# Minibinder mutations against a Wickerhamomyces polyketide cyclase/dehydrase

The starting design was an 80-residue helical minibinder, with helices 1, 3 and 4 resting on a largely hydrophobic patch of a Wickerhamomyces polyketide cyclase/dehydrase. All structures and binding effects here are computational predictions, with nothing measured.

Target (possibly one domain of the protein): MGRLFVNTEVEINAPPSKVREILLDFKTYNDWNTLIRDPKIEKSSSNSQDPFKLIKGDVLKFFFIPLNGTGYPVVETNTEQEFSWLGVGGHRLIFSGLHFFKFKSIDDGKKTILVHGEDFTGLLVGPFKWFKGGEKEVEKGYTQLSNVIKQRAETSNL

Starting design: GEEELFRLAEDLFAVVLNEPEGSPEFERRVERIERKYPDPRLFRAFAAYLLRQIESGELDEEERRVAEQTARLIERILSR

Predicted starting complex, target first:
């Protein structure tokens, strides 16, 4: 089975809770998010539109800018330490990705290591890697978003 | 180029997964794919990828069926 693991890190001079708050602030995504536009909670087990209440199995609706398309990722984890979702491209056997953000506390909780990556699987992963610099292009895009999150977190933490 | 190869793979898998083999809609979608991708080198490259996946021994039964069916479809396309 085709597999591609992407893992990037950025140090942020802000607490993990601030970084997570920015990622869950769906209402502002269109102002800053370089990967995702028009986020919505499509289906919630709690019937809530509050992203902080998302749990495993809840369904999101995201427009993914690099793919120029709408997806319906399923929440995998939403904790103080991690926000992640599973996206499926067409069929799970063909293309899926576990997209994750991990908020590692450093400097007694004053700073964060934001781990941002994805575990891609499926029969399309090989063809996906054929894009020029495939893995490196994904890393570049994920690092770009992480740097925007860093800027917002550090600015609003003043 | 590389983007075309990815798009070909998407289009082929969509037909295989969504349409009964040999049905009228299956055949119409295959014909559209043949017109969209006139370069047989794209089909050969994807077939080689599928054969490597099949030979890897890492596919489960359902994945193998999809990969094998897609490889057979490519073989048919290239035989014309």
């Amino acid at each position: 089975m085709g597999r591609l693991f992407v893992n990037t890190e950025v140090e942020i001079n802000a607490p993990p809770s601030k970084v997570r708050e920015i990622l869950l602030d769906f209402k502002t995504y269109n102002d800053w998010n370089t990967l995702i536009r028009d986020p919505k909670i499509e289906k919630s087990s709690s019937n809530s539109q509050d992203p902080f209440k998302l749990i495993k199995g809840d369904v999101l609706k995201f427009f993914f800018i690099p793919l120029n398309g709408t997806g319906y990722p399923v929440v995998e984890t939403n904790t103080e330490q991690e926000f992640s979702w599973l996206g499926v491209g067409g069929h799970r056997l063909i293309f899926s990705g576990l997209h994750f953000f991990k908020f590692k506390s450093i400097d007694d909780g004053k700073k964060t290591i934001l781990v941002h990556g994805e575990d891609f699987t499926g029969l399309l992963v090989g063809p996906f890697k054929w894009f020029k610099g495939g893995e490196k292009e994904v890393e570049k895009g994920y690092t770009q978003l992480s740097n925007v999150i860093k800027q917002r977190a550090e600015t609003s933490n003043l | 180029g590389e983007e075309e190869l990815f798009r070909l793979a998407e289009d082929l898998f969509a037909v295989v997964l969504n349409e009964p083999e040999g049905s009228p809609e299956f055949e119409r979608r295959v014909e559209r794919i043949e017109r969209k991708y006139p370069d047989p080198r794209l089909f050969r490259a994807f077939a080689a990828y599928l054969l490597r996946q099949i030979e890897s021994g890492e596919l489960d039964e359902e994945e193998r069926r999809v990969a094998e069916q897609t490889a057979r479809l490519i073989e048919r396309i290239l035989s014309r």

Helix 1 ran from the target's Trp130 and Phe131, past Pro127 and Leu124, to Ile94 and His91. Helix 3 lay against the target stretch from Leu123 to Trp130, while the following loop and helix 4 reached the target's N-terminus, Arg92 and Leu93. Each round mutated the working design, meaning the best one so far.

## Helix 1 and helix 4

Round 1 combined F6S, E62Y and V66F, and predicted target engagement fell sharply. No reliable pose emerged. The binder's Phe6 had packed against the target's Leu124, Pro127, Phe128 and Phe131, a greasy surface that serine could hardly cover. But Glu62 also gave up the charge behind its salt bridge to the target's Arg92, and position 66 grew much bulkier, so the blame could not be divided.

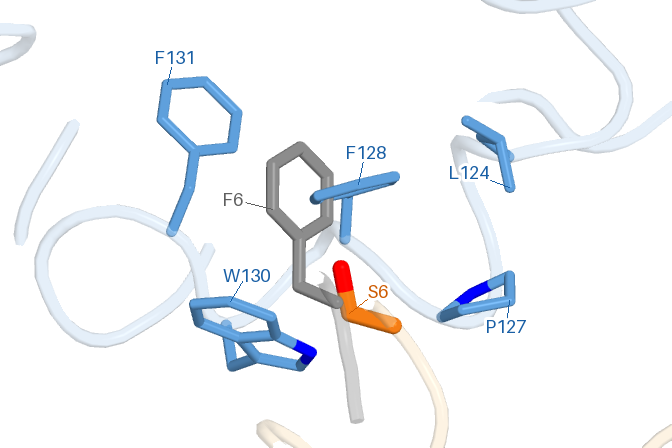
F6S near the target's Leu124, Pro127, Phe128, Trp130 and Phe131, with the old side chain gray, the new one orange and target residues blue. Here and below, any dashes link polar atoms that lie close in one sampled model; a bond that most other predictions lack is treated as absent in the text.

Round 2 tried F6V alone, and its predicted affinity trailed the working design's. Again the binder could not be placed with confidence. Valine is hydrophobic but short and branched, which suggested that this site needed the reach and flat face of a ring as well as greasiness.

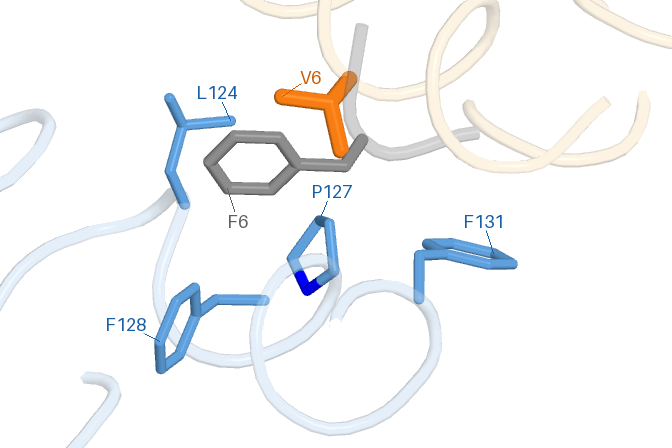
F6V beside the target's Leu124, Pro127, Phe128 and Phe131.

Round 3 brought E62Q, which left predicted binding about where it was and was not kept. The salt bridge to the target's Arg92 became a hydrogen bond, and packing on Leu93 remained. The binder's Tyr49 and Gln53 lost some contacts elsewhere. A neutral polar partner for the arginine apparently served about as well as a charged one.

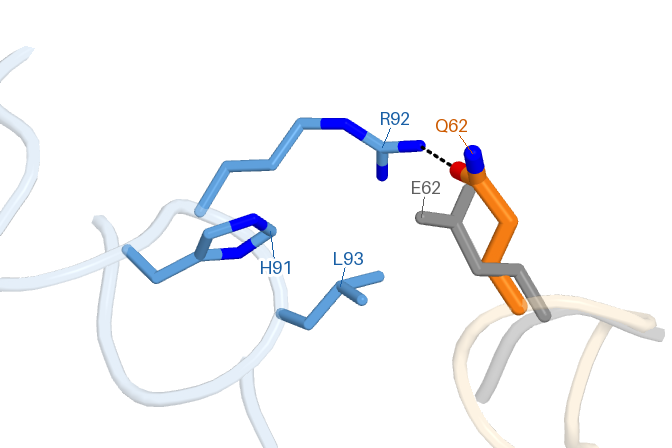
E62Q with the target's His91, Arg92 and Leu93.

In round 4, the E63H variant's modelled interaction gained strength, and it became the working design. Glu63 had packed only on the target's Leu93. Histidine kept that contact, hydrogen bonded to the Leu93 backbone and also reached Met1. A mostly uncharged ring plausibly suited these nonpolar neighbours better than a carboxylate. The binder's Ala67 also settled against the target's Leu123, and Gln53 bonded to the Met1 backbone, though Tyr49 lost its bond to Gly126.

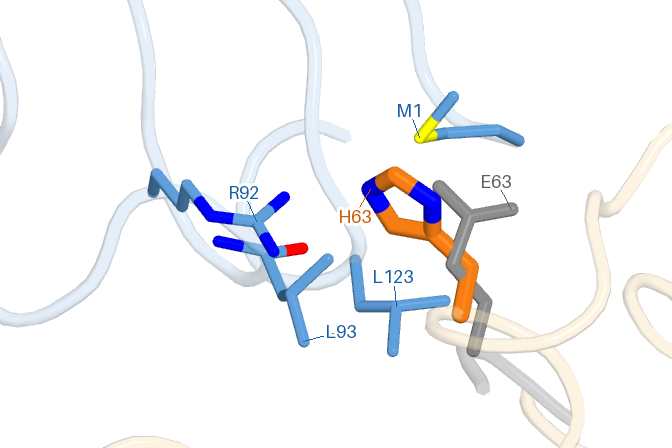
E63H among the target's Met1, Arg92, Leu93 and Leu123.

## The end of helix 1, helix 3 and the loop

Round 5 paired L17M with E55A, and predicted engagement improved, so both were carried forward. Met17 packed on the target's His91 and Ile94 just as leucine had, and position 55 in helix 3 made no steady target contact either way. Flexible methionine may have fitted more comfortably, but the contacts did not explain the gain. The binder's His63 even lost its backbone hydrogen bond.

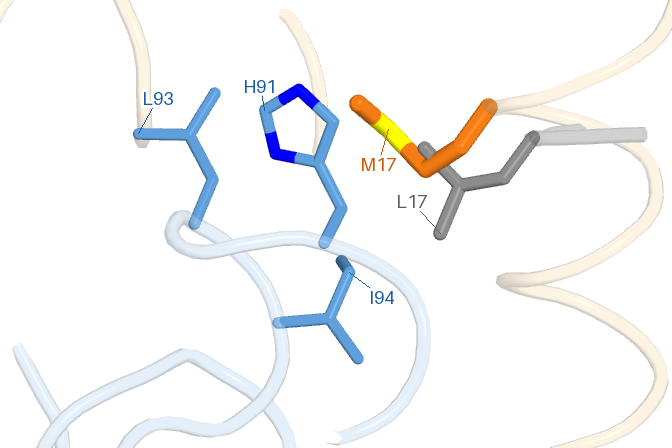
L17M next to the target's His91, Leu93 and Ile94.

Round 6 tested Q53Y, whose computed affinity fell far short of the working design's. The binder's Gln53, in helix 3, had hydrogen bonded to the backbone of the target's Gly2, and with tyrosine there was no dependable pose. A large, stiff ring may not have fitted where a slim amide met the target's N-terminus.

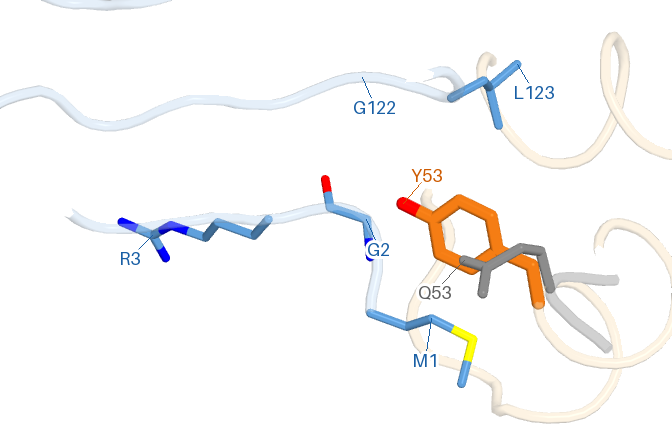
Q53Y near the target's Met1, Gly2, Arg3, Gly122 and Leu123.

Round 7 introduced E3M and L59I, which worsened predicted binding. The binder's Met3 packed on the target's Phe131 as glutamate had. The visible change was in the loop, where Leu59 had lain against the target's Met1 and Leu123 but isoleucine only grazed Leu123. Branching closer to the backbone probably cost it reach, although neither mutation was tested alone.

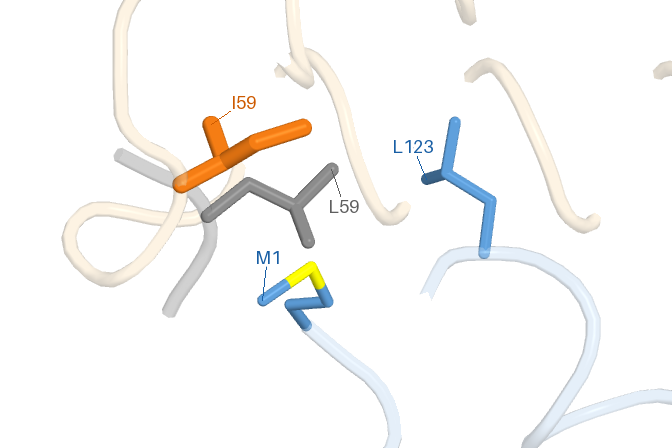
L59I with the target's Met1 and Leu123.

In round 8, the variant carrying R7W, M17Y and L59Y lost a great deal of modelled strength. The binder's Arg7 had by now been hydrogen bonding to the backbone of the target's Leu67, whereas tryptophan merely brushed Phe131. Both tyrosines kept the old contacts, with Tyr17 adding the target's Leu93 and Tyr59 bonding to the Gly2 backbone. Meanwhile the target's Leu123 lost packing from the binder's Tyr49 and Ala67, though it gained His63. The bulky rings may have disturbed the overall seating.

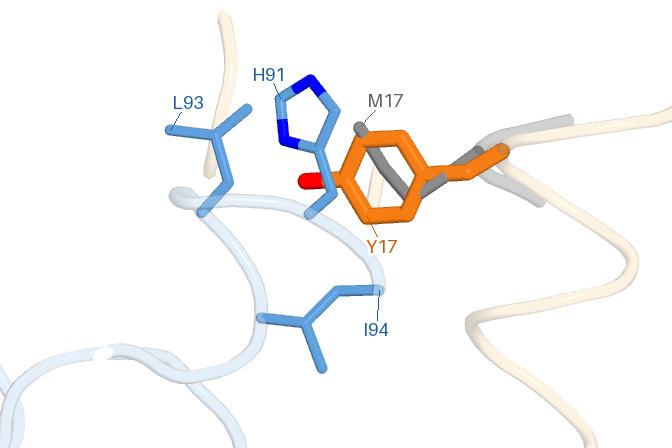
M17Y beside the target's His91, Leu93 and Ile94.

## Around the target's Leu123 to Phe131 stretch

Round 9 made E2D, L8A and E10A in helix 1, and predicted engagement rose, so all three joined the working design. Asp2 still packed on the target's Trp130, position 8 had no steady target contact before or after, and Ala10 only skimmed Leu124, where glutamate had packed. The binder's Phe6 now also reached the target's Leu67, and His63 reached Leu123, while Ala9 and Tyr49 lost some packing. Removing a charge beside a leucine may have helped, but no single mutation could be credited.

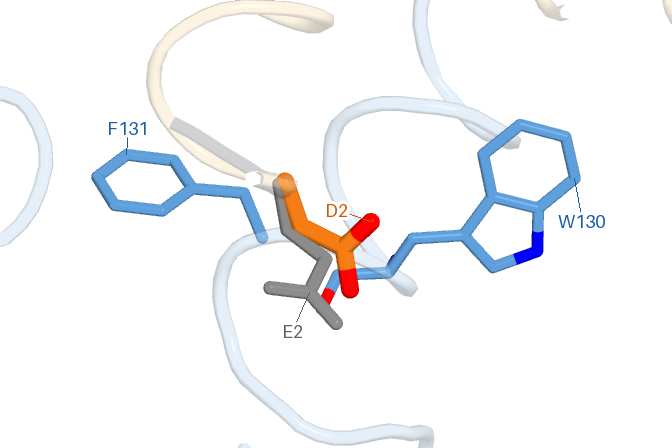
E2D by the target's Trp130 and Phe131.

Round 10 combined Y49L and V66L, with a predicted affinity far below the working design's. The binder's Tyr49 had hydrogen bonded to the backbone of the target's Leu123 and Gly126 while packing on Gly126, Pro127 and Trp130. Leucine, lacking a hydroxyl, kept only the Pro127 and Trp130 packing. Leu66 added the target's Leu93 to its Leu123 contact, but Phe6 and Arg7 both let go of the target's Leu67. The lost tyrosine bonds were a plausible cause, though not an isolated one.

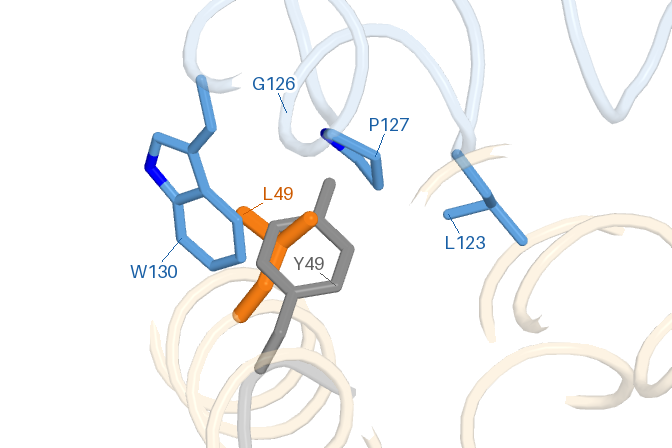
Y49L against the target's Leu123, Gly126, Pro127 and Trp130.

Round 11 tried F6E, A10E and L59R, which greatly worsened predicted binding. No trustworthy pose remained. Each put a charge beside nonpolar target residues: position 6 in the cluster around Phe128, position 10 by Leu124, and position 59 by Met1 and Leu123. Glu10 had been tolerated in earlier designs, so the other two were likelier causes.

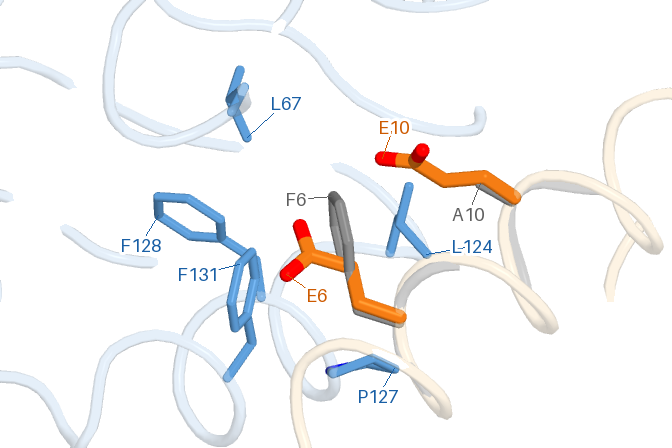
F6E and A10E, with the variant overlaid on the earlier design's pose, near the target's Leu67, Leu124, Pro127, Phe128 and Phe131.

In round 12, the R7V, F13I and V66I variant's modelled interaction weakened severely. Val7 could not replace arginine's hydrogen bond to the target's Leu67, and Phe6 slipped off that residue too. The binder's Phe13 had spanned the target's Ile94, Leu123 and Leu124, but isoleucine missed Leu123. Ile66 touched Leu123 as valine had. New contacts from the binder's Tyr49 and Glu58 evidently did not compensate.

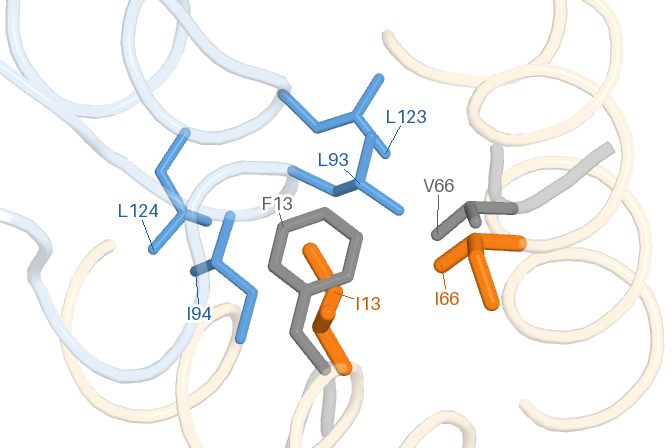
F13I and V66I with the target's Leu93, Ile94, Leu123 and Leu124.

## Helix 4 and helix 3

Round 13 tested H63F, and predicted engagement dropped. Phenylalanine packed on the same target residues as histidine, namely Met1, Leu93 and Leu123, so the contacts offered no explanation. Histidine's smaller, more polar ring may simply have suited the spot better.

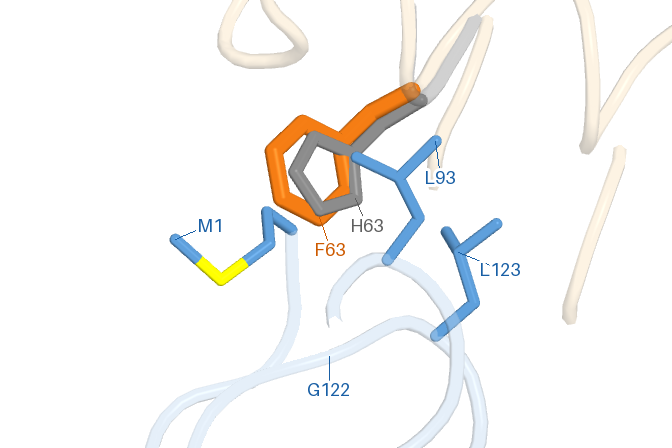
H63F among the target's Met1, Leu93, Gly122 and Leu123.

Round 14 made R52K, whose computed affinity roughly matched the working design's, so arginine stayed. The binder's Arg52 had only just touched the target's Trp130, and lysine made no lasting contact. The swap preserved the charge at a position that seemed to contribute little.

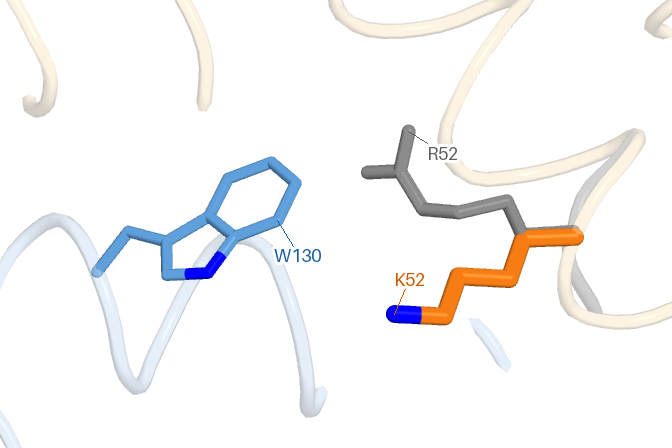
R52K near the target's Trp130.

## Along helix 1

Round 15 took F6E by itself, and it badly worsened predicted binding. Glutamate abandoned the hydrophobic cluster that phenylalanine had filled and formed a salt bridge with the target's Lys132. The pose shifted, pulling the binder's Asp2, Glu3 and Leu5 off the target's Trp130 and Phe131. Together with F6V, this pointed to Phe6 as an anchor for the helix.

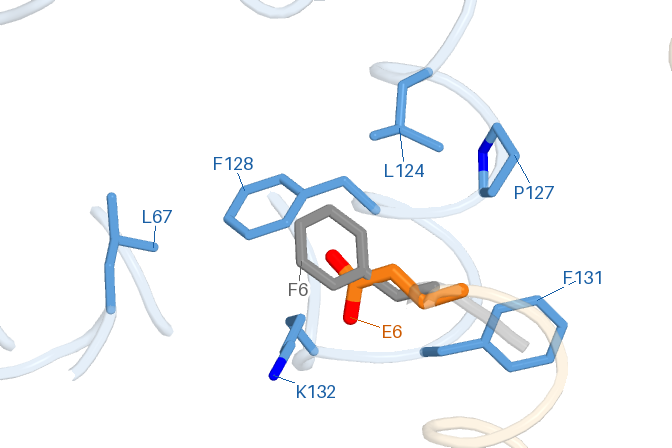
F6E with the target's Leu67, Leu124, Pro127, Phe128, Phe131 and Lys132.

In round 16, the D2N, L59I and A67M variant lost much of its modelled strength. Asn2 still packed on the target's Trp130, and Met67 on Leu123 as alanine had. Ile59 again fell short, this time only grazing Met1. The binder's Ala10 gained packing on the target's Leu124, but Phe6 and Arg7 lost the target's Leu67 and Phe46 lost Pro127. A loosened loop and a larger residue in helix 4 may together have tilted the binder.

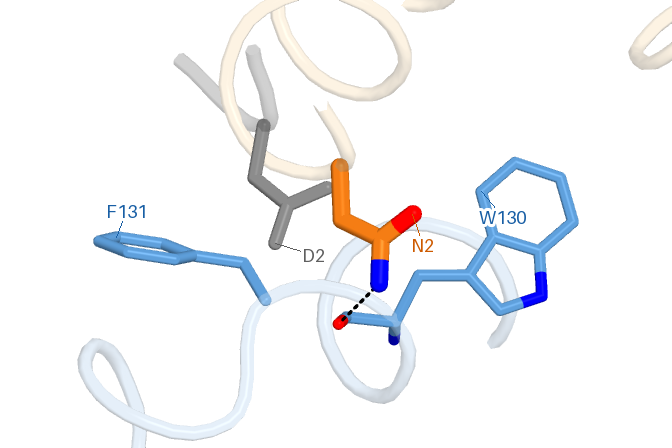
D2N beside the target's Trp130 and Phe131.

Round 17 combined E3Q, A9L and F13N, and predicted engagement fell steeply. Gln3 lost glutamate's packing on the target's Phe131. Leu9 pressed on the target's Leu124 and Pro127, which alanine had scarcely reached, but small, polar Asn13 kept only Ile94, giving up Leu123 and Leu124. The binder's Asp2 and Leu5 moved from the target's Trp130 to Phe131, and Phe6 lost Leu67. As in round 12, losing the ring at position 13 was a suspect, though never tested alone.

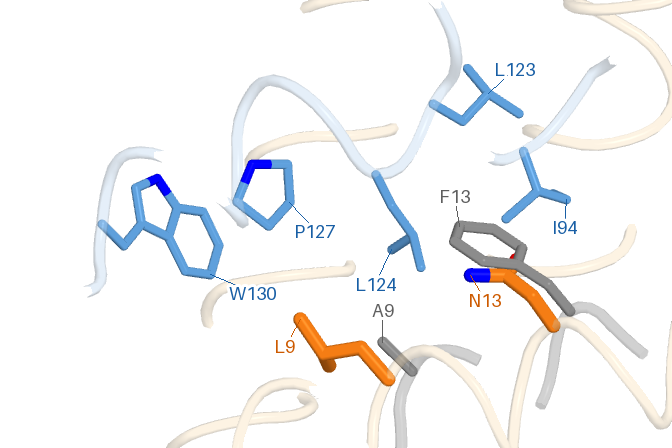
F13N and A9L with the target's Ile94, Leu123, Leu124, Pro127 and Trp130.

## The final design and what the target wants

The best design came from round 9 and carried E2D, L8A, E10A, L17M, E55A and E63H. It was predicted to bind far better than the starting design, with a confidently modelled interface.

Final design: GDEELFRAAADLFAVVMNEPEGSPEFERRVERIERKYPDPRLFRAFAAYLLRQIASGELDEEHRRVAEQTARLIERILSR

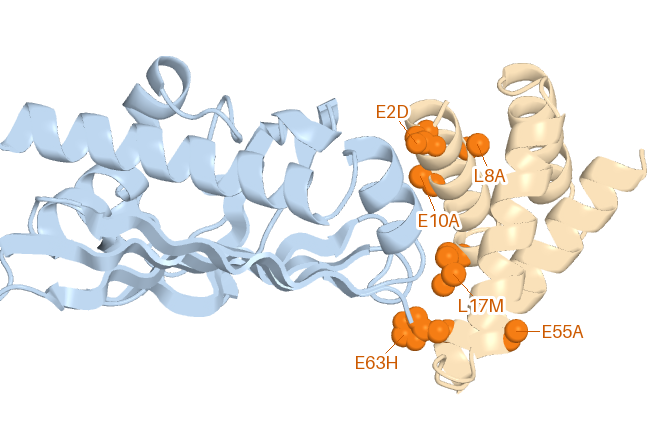
The final complex, with the target pale blue, the binder pale orange and side chains that differ from the start as orange spheres.

The predictions favored a binder that covers this hydrophobic patch with a few well-placed rings. The firmest case was the binder's Phe6, against the target's Leu67, Leu124, Pro127, Phe128 and Phe131. Combined mutations also supported Phe13 across the target's Ile94, Leu123 and Leu124, and Tyr49, whose ring packed on Pro127 and Trp130 while the residue hydrogen bonded to nearby backbone.

Around the target's Met1, Leu93 and Leu123, they favored histidine at binder position 63 over glutamate or phenylalanine, and glutamine over tyrosine at 53. Less directly, they supported Leu59, the small Val66 and Ala67, Met17 by the target's His91 and Ile94, and Arg7 reaching the target's Leu67 backbone. Position 62 accepted glutamate or glutamine opposite the target's Arg92, and position 52 took arginine or lysine.

The changes to avoid, by these predictions, were shrinking or charging position 6 and, more tentatively, removing the other anchoring rings, putting isoleucine at 59 or crowding the rim with large aromatics. A new contact or salt bridge did not rescue variants that gave up the central packing.